# Editing a nanobody against a cyclic nucleotide-binding domain

The target is a cyclic nucleotide-binding domain-containing protein from Oceanospirillales: MSDEEDVFLVLRRVLETMAPLKEKDWLEMRPHLRKEAYGKGEVVLEAGQLAGRFWFVAQGLMRNVYTTPDGREFNKSFIDAPGFCGAMTELVHGMPSRFSIQALEPTIALSIPIKWYREACDTNVTFDRLARAQAQYLALKKEDREAELLLDDATTRYQQFQKEYPSLEQRIPAYHIAAYMGITEVALSRLKRKLKSQESGES

The starting nanobody, numbered sequentially along its chain: QVQLAESGGGLVQPGGSLRLSCSASGGTSSILFEGWYRQAPGKQRELVASILVSGRGLTNYADSVKGRFTISRDNVEKRVYLEMNNLKPEDTAVYYCNALTVTKTYWGQGTQVTVSS

This is the structural model for those sequences.
């Protein structure tokens, strides 16, 4: 059984890398955190729903996934612990998410009420600074992702996936990687084979 | 279980430099943060520096050591380092390596750093 004190300390350490965090600020946030556990495959948030909360993933792995009406899936992003996830549309505008959130492994998270978050950002400059740091980080990630999809070939995007998520290839099925890259599993297999032969000096 | 072992402590003159090393063994794949704490006689143990083990490799430093100390990690060898430059007598303490998982905090045995002329 997890030590609840240690999971909260993980969040605190992540926040401290983002902006100065005083004891009083931590004590303001701490009572609003709720520890949650998700099993492999469990849907954390379904597209079209309101959660009223967002998450800090302390251990495990989640994906943000779009599903078309005919059931095809496209992986928007992964959250390899530690990291935040949630629906920005709900956080900012109170509107339902267009994507679902699903645990791909047994996952330990802390959920954070959106109502508290909004009030905290309005009344405490520390939380406002933390929110800005996270928003800027996400904006840069999305800018990079957009440029990759528009400008880079599939081989380059695969290598970028490996750099962005260095541990994931051994942890998830290839079809999740293919769905992230917007290519077929067959195309991904060919790319991996080609790169492996180039590393060995075979051309 | 994670086990941590520090090395590199010693006696150094003010203005000098020292490099601490900490090796981690056992169930190290669960470690999220590594870092260094220190404890001077009669004082509480305090965080000196921490580093996110994976992902972005983000760091945090105590104000008293910013610009003088650098934390880094060799992910292949599972070693964390603390480069201490421009050492002052106030830096005299036992330095403890630390590893944080979701379930537990692990500590090394400590290594003495003494800064005096």
């Amino acid at each position: 059984m997890s030590d609840e004190e240690d999971v909260f300390l993980v969040l605190r350490r992540v926040l401290e890398t983002m902006a100065p965090l005083k004891e009083k600020d931590w004590l303001e946030m701490r009572p609003h955190l709720r520890k949650e556990a998700y099993g492999k495959g469990e849907v954390v948030l379904e597209a079209g729903q309101l959660a009223g909360r967002f998450w800090f993933v302390a251990q495990g792995l989640m994906r943000n996934v779009y599903t078309t009406p005919d059931g095809r899936e496209f992986n928007k992003s992964f959250i390899d612990a530690p990291g935040f996830c949630g629906a920005m549309t709900e956080l900012v505008h109170g509107m339902p998410s267009r994507f679902s959130i699903q645990a791909l492994e047994p996952t330990i998270a802390l959920s954070i009420p959106i109502k508290w978050y909004r009030e905290a950002c309005d009344t405490n400059v520390t939380f406002d600074r933390l929110a800005r740091a996270q928003a800027q980080y996400l904006a840069l990630k999305k800018e990079d992702r957009e440029a990759e999809l528009l400008l880079d070939d599939a081989t380059t995007r695969y290598q970028q996936f490996q750099k962005e998520y260095p541990s994931l290839e051994q942890r998830i099925p290839a079809y999740h990687i293919a769905a992230y890259m917007g290519i077929t599993e067959v195309a991904l297999s060919r790319l991996k084979r080609k790169l492996k032969s180039q590393e060995s000096g075979e051309s | 279980q994670v086990q941590l072992a520090e090395s590199g402590g010693g006696l150094v003159q003010p203005g000098g430099s020292l490099r601490l090393s900490c090796s981690a063994s056992g169930g190290t794949s669960s470690i999220l943060f590594e870092g260094w704490y220190r404890q001077a006689p009669g004082k509480q143990r305090e965080l000196v520096a921490s580093i996110l083990v994976s992902g972005r490799g983000l760091t945090n430093y105590a104000d008293s050591v910013k610009g003088r100390f650098t934390i880094s990690r060799d992910n292949v060898e599972k070693r964390v380092y603390l480069e201490m430059n421009n050492l002052k007598p106030e830096d005299t303490a036992v330095y403890y390596c630390n590893a944080l998982t979701v379930t537990k905090t692990y500590w090394g045995q400590g290594t003495q750093v003494t800064v005096s002329s």

Every structure and binding outcome here is computed rather than measured.

## Round 1: S54T and L100G

When S54T and L100G are modeled, the complex is strongly destabilized. Binder S54 has no lasting contact, but L100 rests against target L9 and V10. Glycine removes that hydrophobic side chain, a likely cost, though the variant has no reliable pose to inspect. The starting design remains the reference.

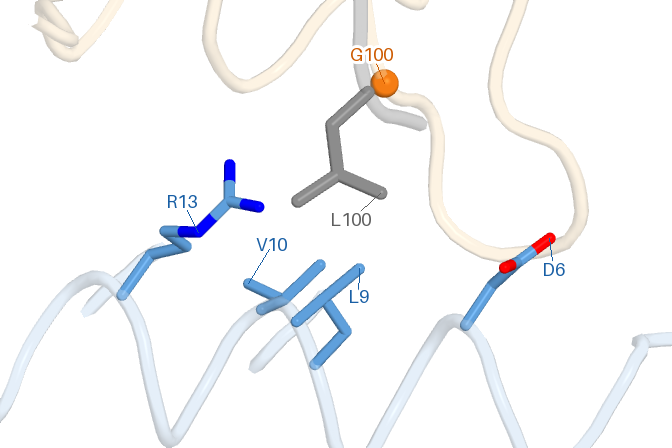
L100G overlaid on the reference pose, with the old side chain gray, the new residue orange and target D6, L9, V10 and R13 blue. These views use one predicted model apiece and draw its polar contacts as dashes; only those that persist from model to model count as bonds in the text.

## Round 2: L52Y and R56N

Under L52Y and R56N, predicted affinity falls sharply. In the reference, binder L52 lies against target P82, and R56 against target Y137. Tyrosine may crowd the proline, while asparagine may be too short to replace arginine, but the new contacts are uncertain. Neither edit is kept.

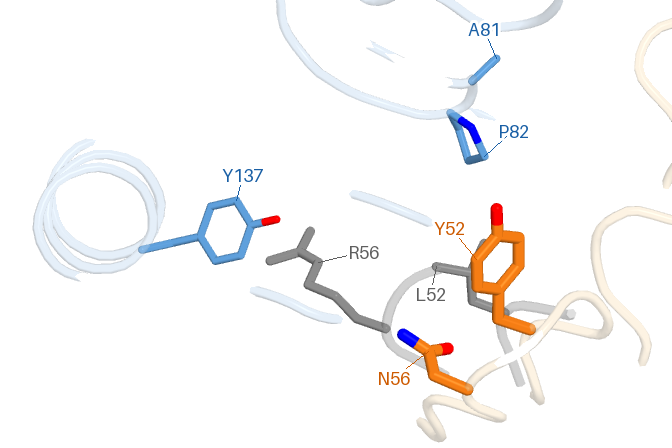
L52Y and R56N beside target A81, P82 and Y137.

## Round 3: F33L, S50T and K104L

F33L, S50T and K104L make for a much worse predicted binder and are dropped. Binder F33 covers target R13 and V14, S50 grazes that arginine, and K104 hydrogen-bonds through its backbone to target D6. Removing a positive charge near aspartate could hurt, but without a dependable pose the cause stays open.

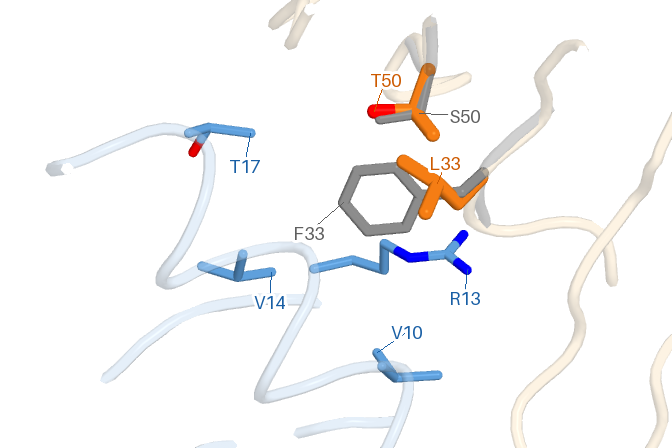
F33L and S50T overlaid on the reference pose, with target V10, R13, V14 and T17.

## Round 4: L52A and L100H

With L52A and L100H, the modeled complex is far less stable, so the reference stands. The variant cannot be placed with confidence. Alanine may lose L52's contact with target P82, and histidine puts a polar ring where L100 meets the target's hydrophobic L9 and V10.

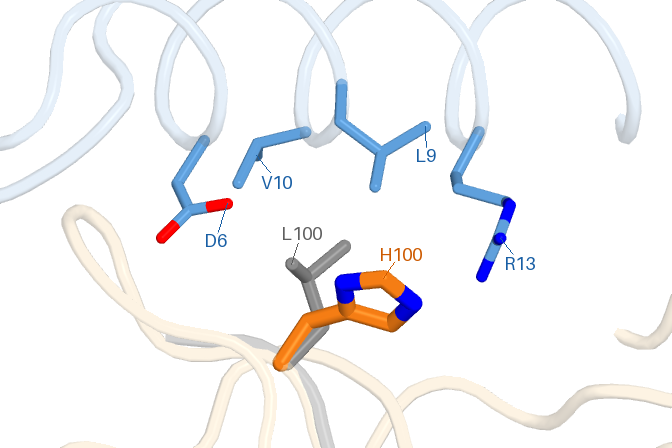
L100H overlaid on the reference pose, with target D6, L9, V10 and R13.

## Round 5: L52F, N98D and T103L

Under L52F, N98D and T103L, computed affinity drops steeply, and the edits are discarded. Binder N98 makes no sustained contact, and T103 only skims target S2, D3 and D6. That casts suspicion on the larger ring replacing L52 beside target P82, though no trustworthy pose confirms it.

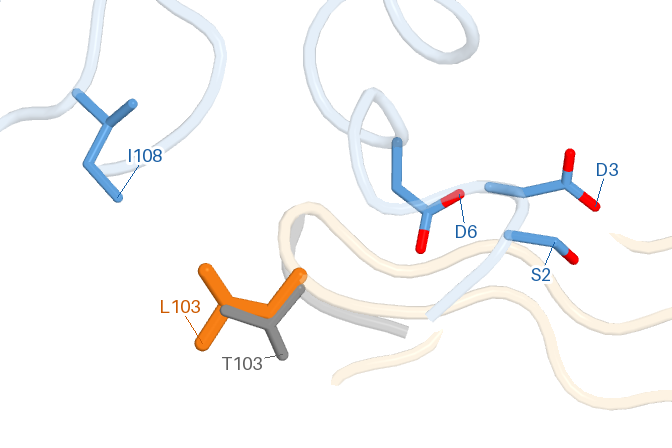
T103L near target S2, D3, D6 and I108.

## Round 6: L32W, L58N and V102N

L32W, L58N and V102N give a far weaker predicted binder, leaving the reference unchanged. Binder L32 contacts target V10, and L58 contacts target T17. Binder V102 nestles among target V7, A58, Q59 and I108, with a backbone-to-backbone hydrogen bond to V7. Asparagine plausibly suits that largely nonpolar site poorly, and tryptophan may be too big, but the variant's placement is unresolved.

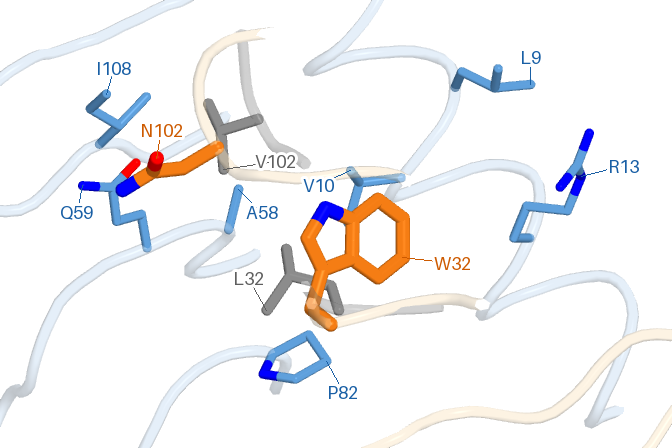
V102N and L32W overlaid on the reference pose, with target residues including V10, A58, Q59 and I108.

## Round 7: L32F and L52G

Modeling L32F and L52G greatly destabilizes the complex, and both are set aside. Phenylalanine adds bulk where L32 meets target V10, while glycine deletes the side chain touching target P82. Either could be responsible, and no clear binding pose emerges.

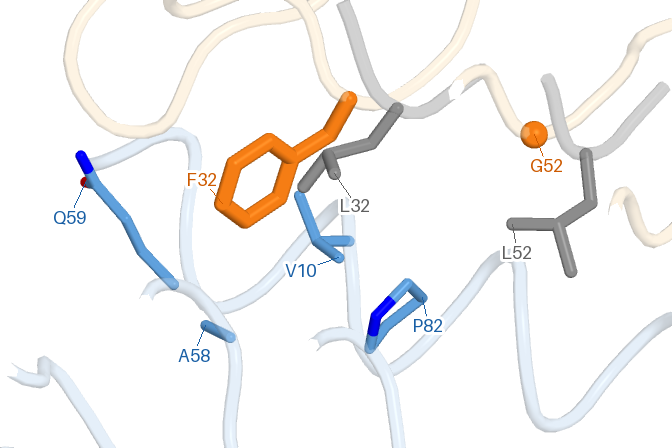
L32F and L52G with target V10, A58, Q59 and P82.

## Round 8: L52I, T59S and T105V

Under L52I, T59S and T105V, predicted affinity moves far downward. Valine lacks the hydroxyl with which T105 can hydrogen-bond to target D6, and isoleucine changes the shape facing target P82. Binder T59 only brushes target T17. The pose is too uncertain to separate these effects, and the reference holds.

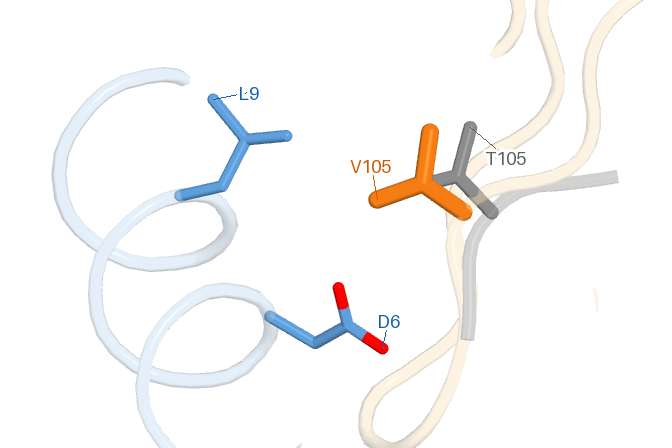
T105V beside target D6 and L9.

## Round 9: F33V, S54N and L58A

F33V, S54N and L58A make for a much better predicted binder, which becomes the reference. Binder V33 keeps F33's contact with target R13 but not V14, and binder A58 still meets target T17. N54 lightly touches target A81 and P82, where serine had no steady partner.

Unedited residues respond too: binder L52 shifts from target P82 to V14 and T17, and binder R56 leaves target Y137. Smaller side chains may let the loops settle better against the target helix, though no single edit can take the credit.

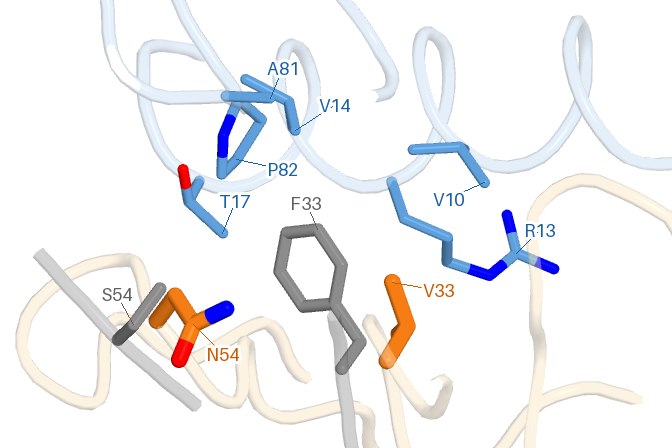
F33V and S54N with target V10, R13, V14, T17, A81 and P82.

## Round 10: L52F, A58S and V102F

When L52F, A58S and V102F are modeled, the complex is severely destabilized, and none carries forward. Phenylalanine may overfill the site of L52 at target V14 and T17, or that of V102 at target A58 and Q59. Serine adds polarity against target T17. These remain guesses without a credible pose.

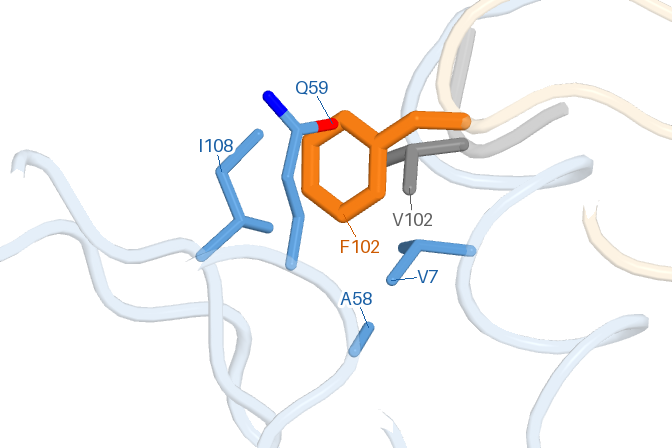
V102F overlaid on the reference pose, with target V7, A58, Q59 and I108.

## Round 11: L52V and T103N

Under L52V and T103N, predicted affinity rises, and both edits enter the reference. Binder V52 retains target V14 and trades T17 for P82. N103, like the threonine before it, hardly reaches target D6. The contacts suggest that compact valine fits well between V14 and P82, although it is not tested alone.

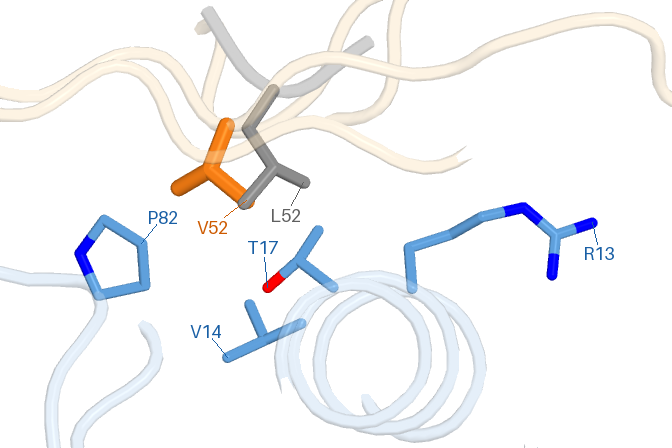
L52V among target R13, V14, T17 and P82.

## Round 12: V52I, N54Y and A58L

V52I, N54Y and A58L yield a much poorer predicted binder and are rejected. Yet I52 adds target T17 to its V14 and P82 contacts, Y54 leans on target P82 where asparagine only grazed it, and L58 keeps target T17. The contacts do not explain the loss. Since every edit adds bulk, crowding is one possibility.

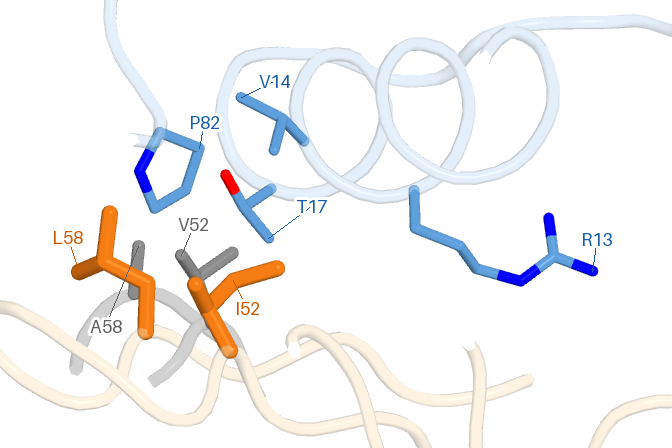
V52I and A58L with target R13, V14, T17 and P82.

## Round 13: N103E and K104G

With N103E and K104G, the modeled complex loses stability, so the reference stays. E103 remains marginal, skimming target D6 and now Q59. G104 preserves the backbone hydrogen bond to target D6, but binder V102 loses its backbone bond to target V7. Glycine may loosen the loop, and the more negative charge may be unwelcome beside D6.

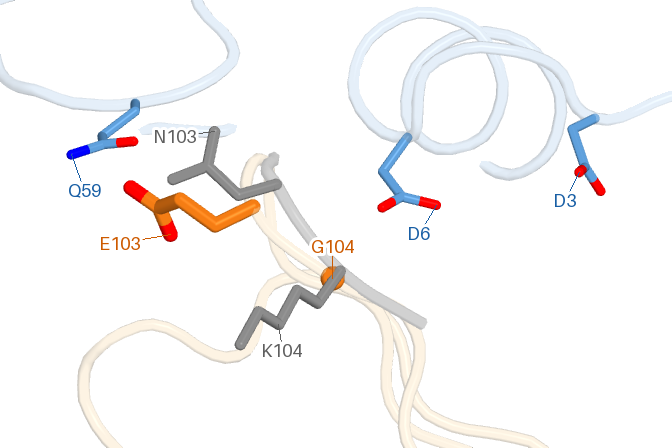
K104G and N103E near target D3, D6 and Q59.

## Round 14: L32A, G57S and T105N

Under L32A, G57S and T105N, computed affinity moves upward, giving a new reference. Binder A32 keeps target V10 and exchanges A81 for P82, while binder N54 gains a hydrogen bond to the P82 backbone. S57, like glycine, has no persistent contact. N105 gives up threonine's hydrogen bond to target D6 and only brushes D6 and L9. A closer fit around P82 may outweigh that loss.

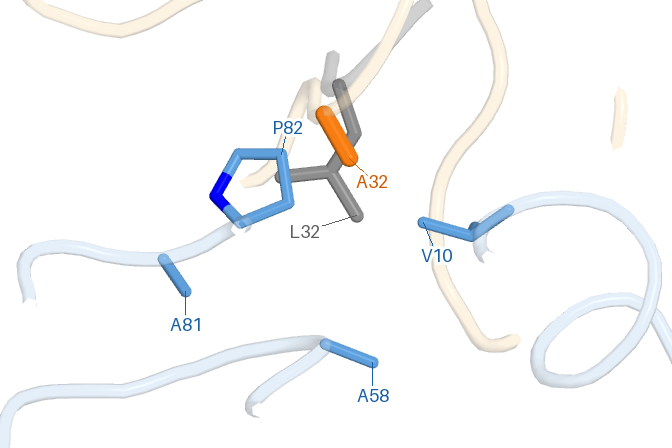
L32A with target V10, A58, A81 and P82.

## Round 15: A32G, T101N and N103L

A32G, T101N and N103L make for a worse predicted binder and are not kept. G32 loses target V10 and retains only a faint contact with P82. Binder 101 and 103 stay peripheral near target D6, with N101 still grazing target V10 and now Q59. Losing alanine's methyl group is the likeliest explanation.

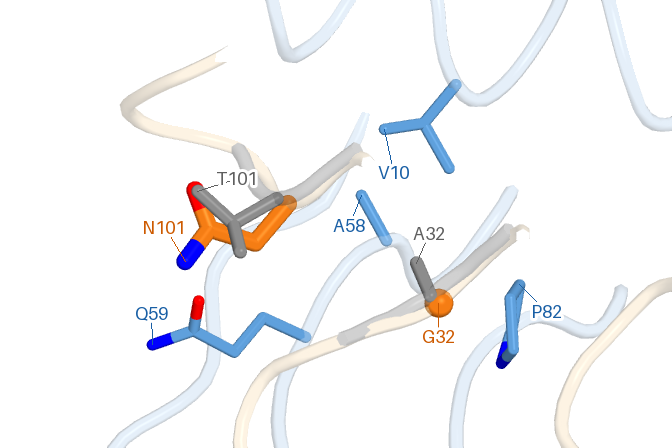
A32G and T101N with target V10, A58, Q59 and P82.

## Round 16: G55S, N103K and N105K

When G55S, N103K and N105K are modeled, the complex is about as stable as before, and the reference is retained. S55 turns a glancing contact into a hydrogen bond with the backbone of target E164. K105 lies more fully against target D6 and L9 and forms a salt bridge with D6, while K103 stays marginal. The costs of shedding water and ordering side chains may cancel these gains.

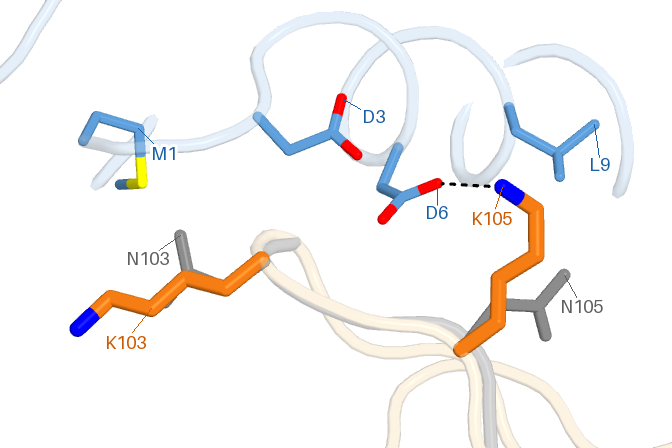
N105K and N103K near target M1, D3, D6 and L9.

## The final design

The best design comes from round 14 and is predicted to bind far better than the start. It carries L32A, F33V, L52V, S54N, G57S, L58A, T103N and T105N.

Its sequence: QVQLAESGGGLVQPGGSLRLSCSASGGTSSIAVEGWYRQAPGKQRELVASIVVNGRSATNYADSVKGRFTISRDNVEKRVYLEMNNLKPEDTAVYYCNALTVNKNYWGQGTQVTVSS

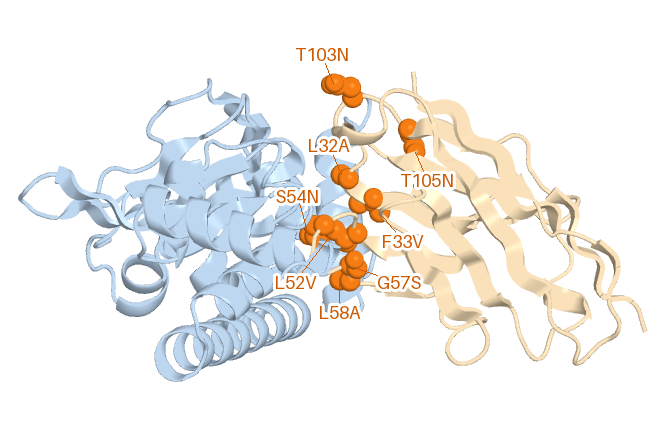
The whole final complex, with the target pale blue, the binder pale orange and side chains that differ from the start as orange spheres.

## What this target wants

Because the edits come in groups, preferences at individual positions are inferences.

In CDR3, the predictions favor keeping binder L100 against target D6, L9 and V10, and binder V102 against target V7, A58 and Q59. Every variant that replaces either aliphatic residue fares much worse. Backbone hydrogen bonds from binder V102 to target V7 and from binder K104 to target D6 appear to anchor this loop.

In CDR1 and CDR2, they favor compact nonpolar side chains: binder A32 on target V10 and P82, V33 on target R13, V52 on target V14 and P82, and binder A58 on target T17. Binder N54 supplies an amide to bond with the P82 backbone, and binder R56 again rests on target Y137. From the framework, Y37 hydrogen-bonds to target R13, L47 lies against the same arginine, and N60 meets target E16 and T17.

The predictions argue against aromatic bulk at binder 32, 52 and 102, against glycine at 32, 52, 100 and 104, and against polar replacements at 100 and 102. Extra polar bonds from binder 55 and 105 bring no clear gain. Overall, they favor a close fit from modest side chains that are still large enough to reach the target.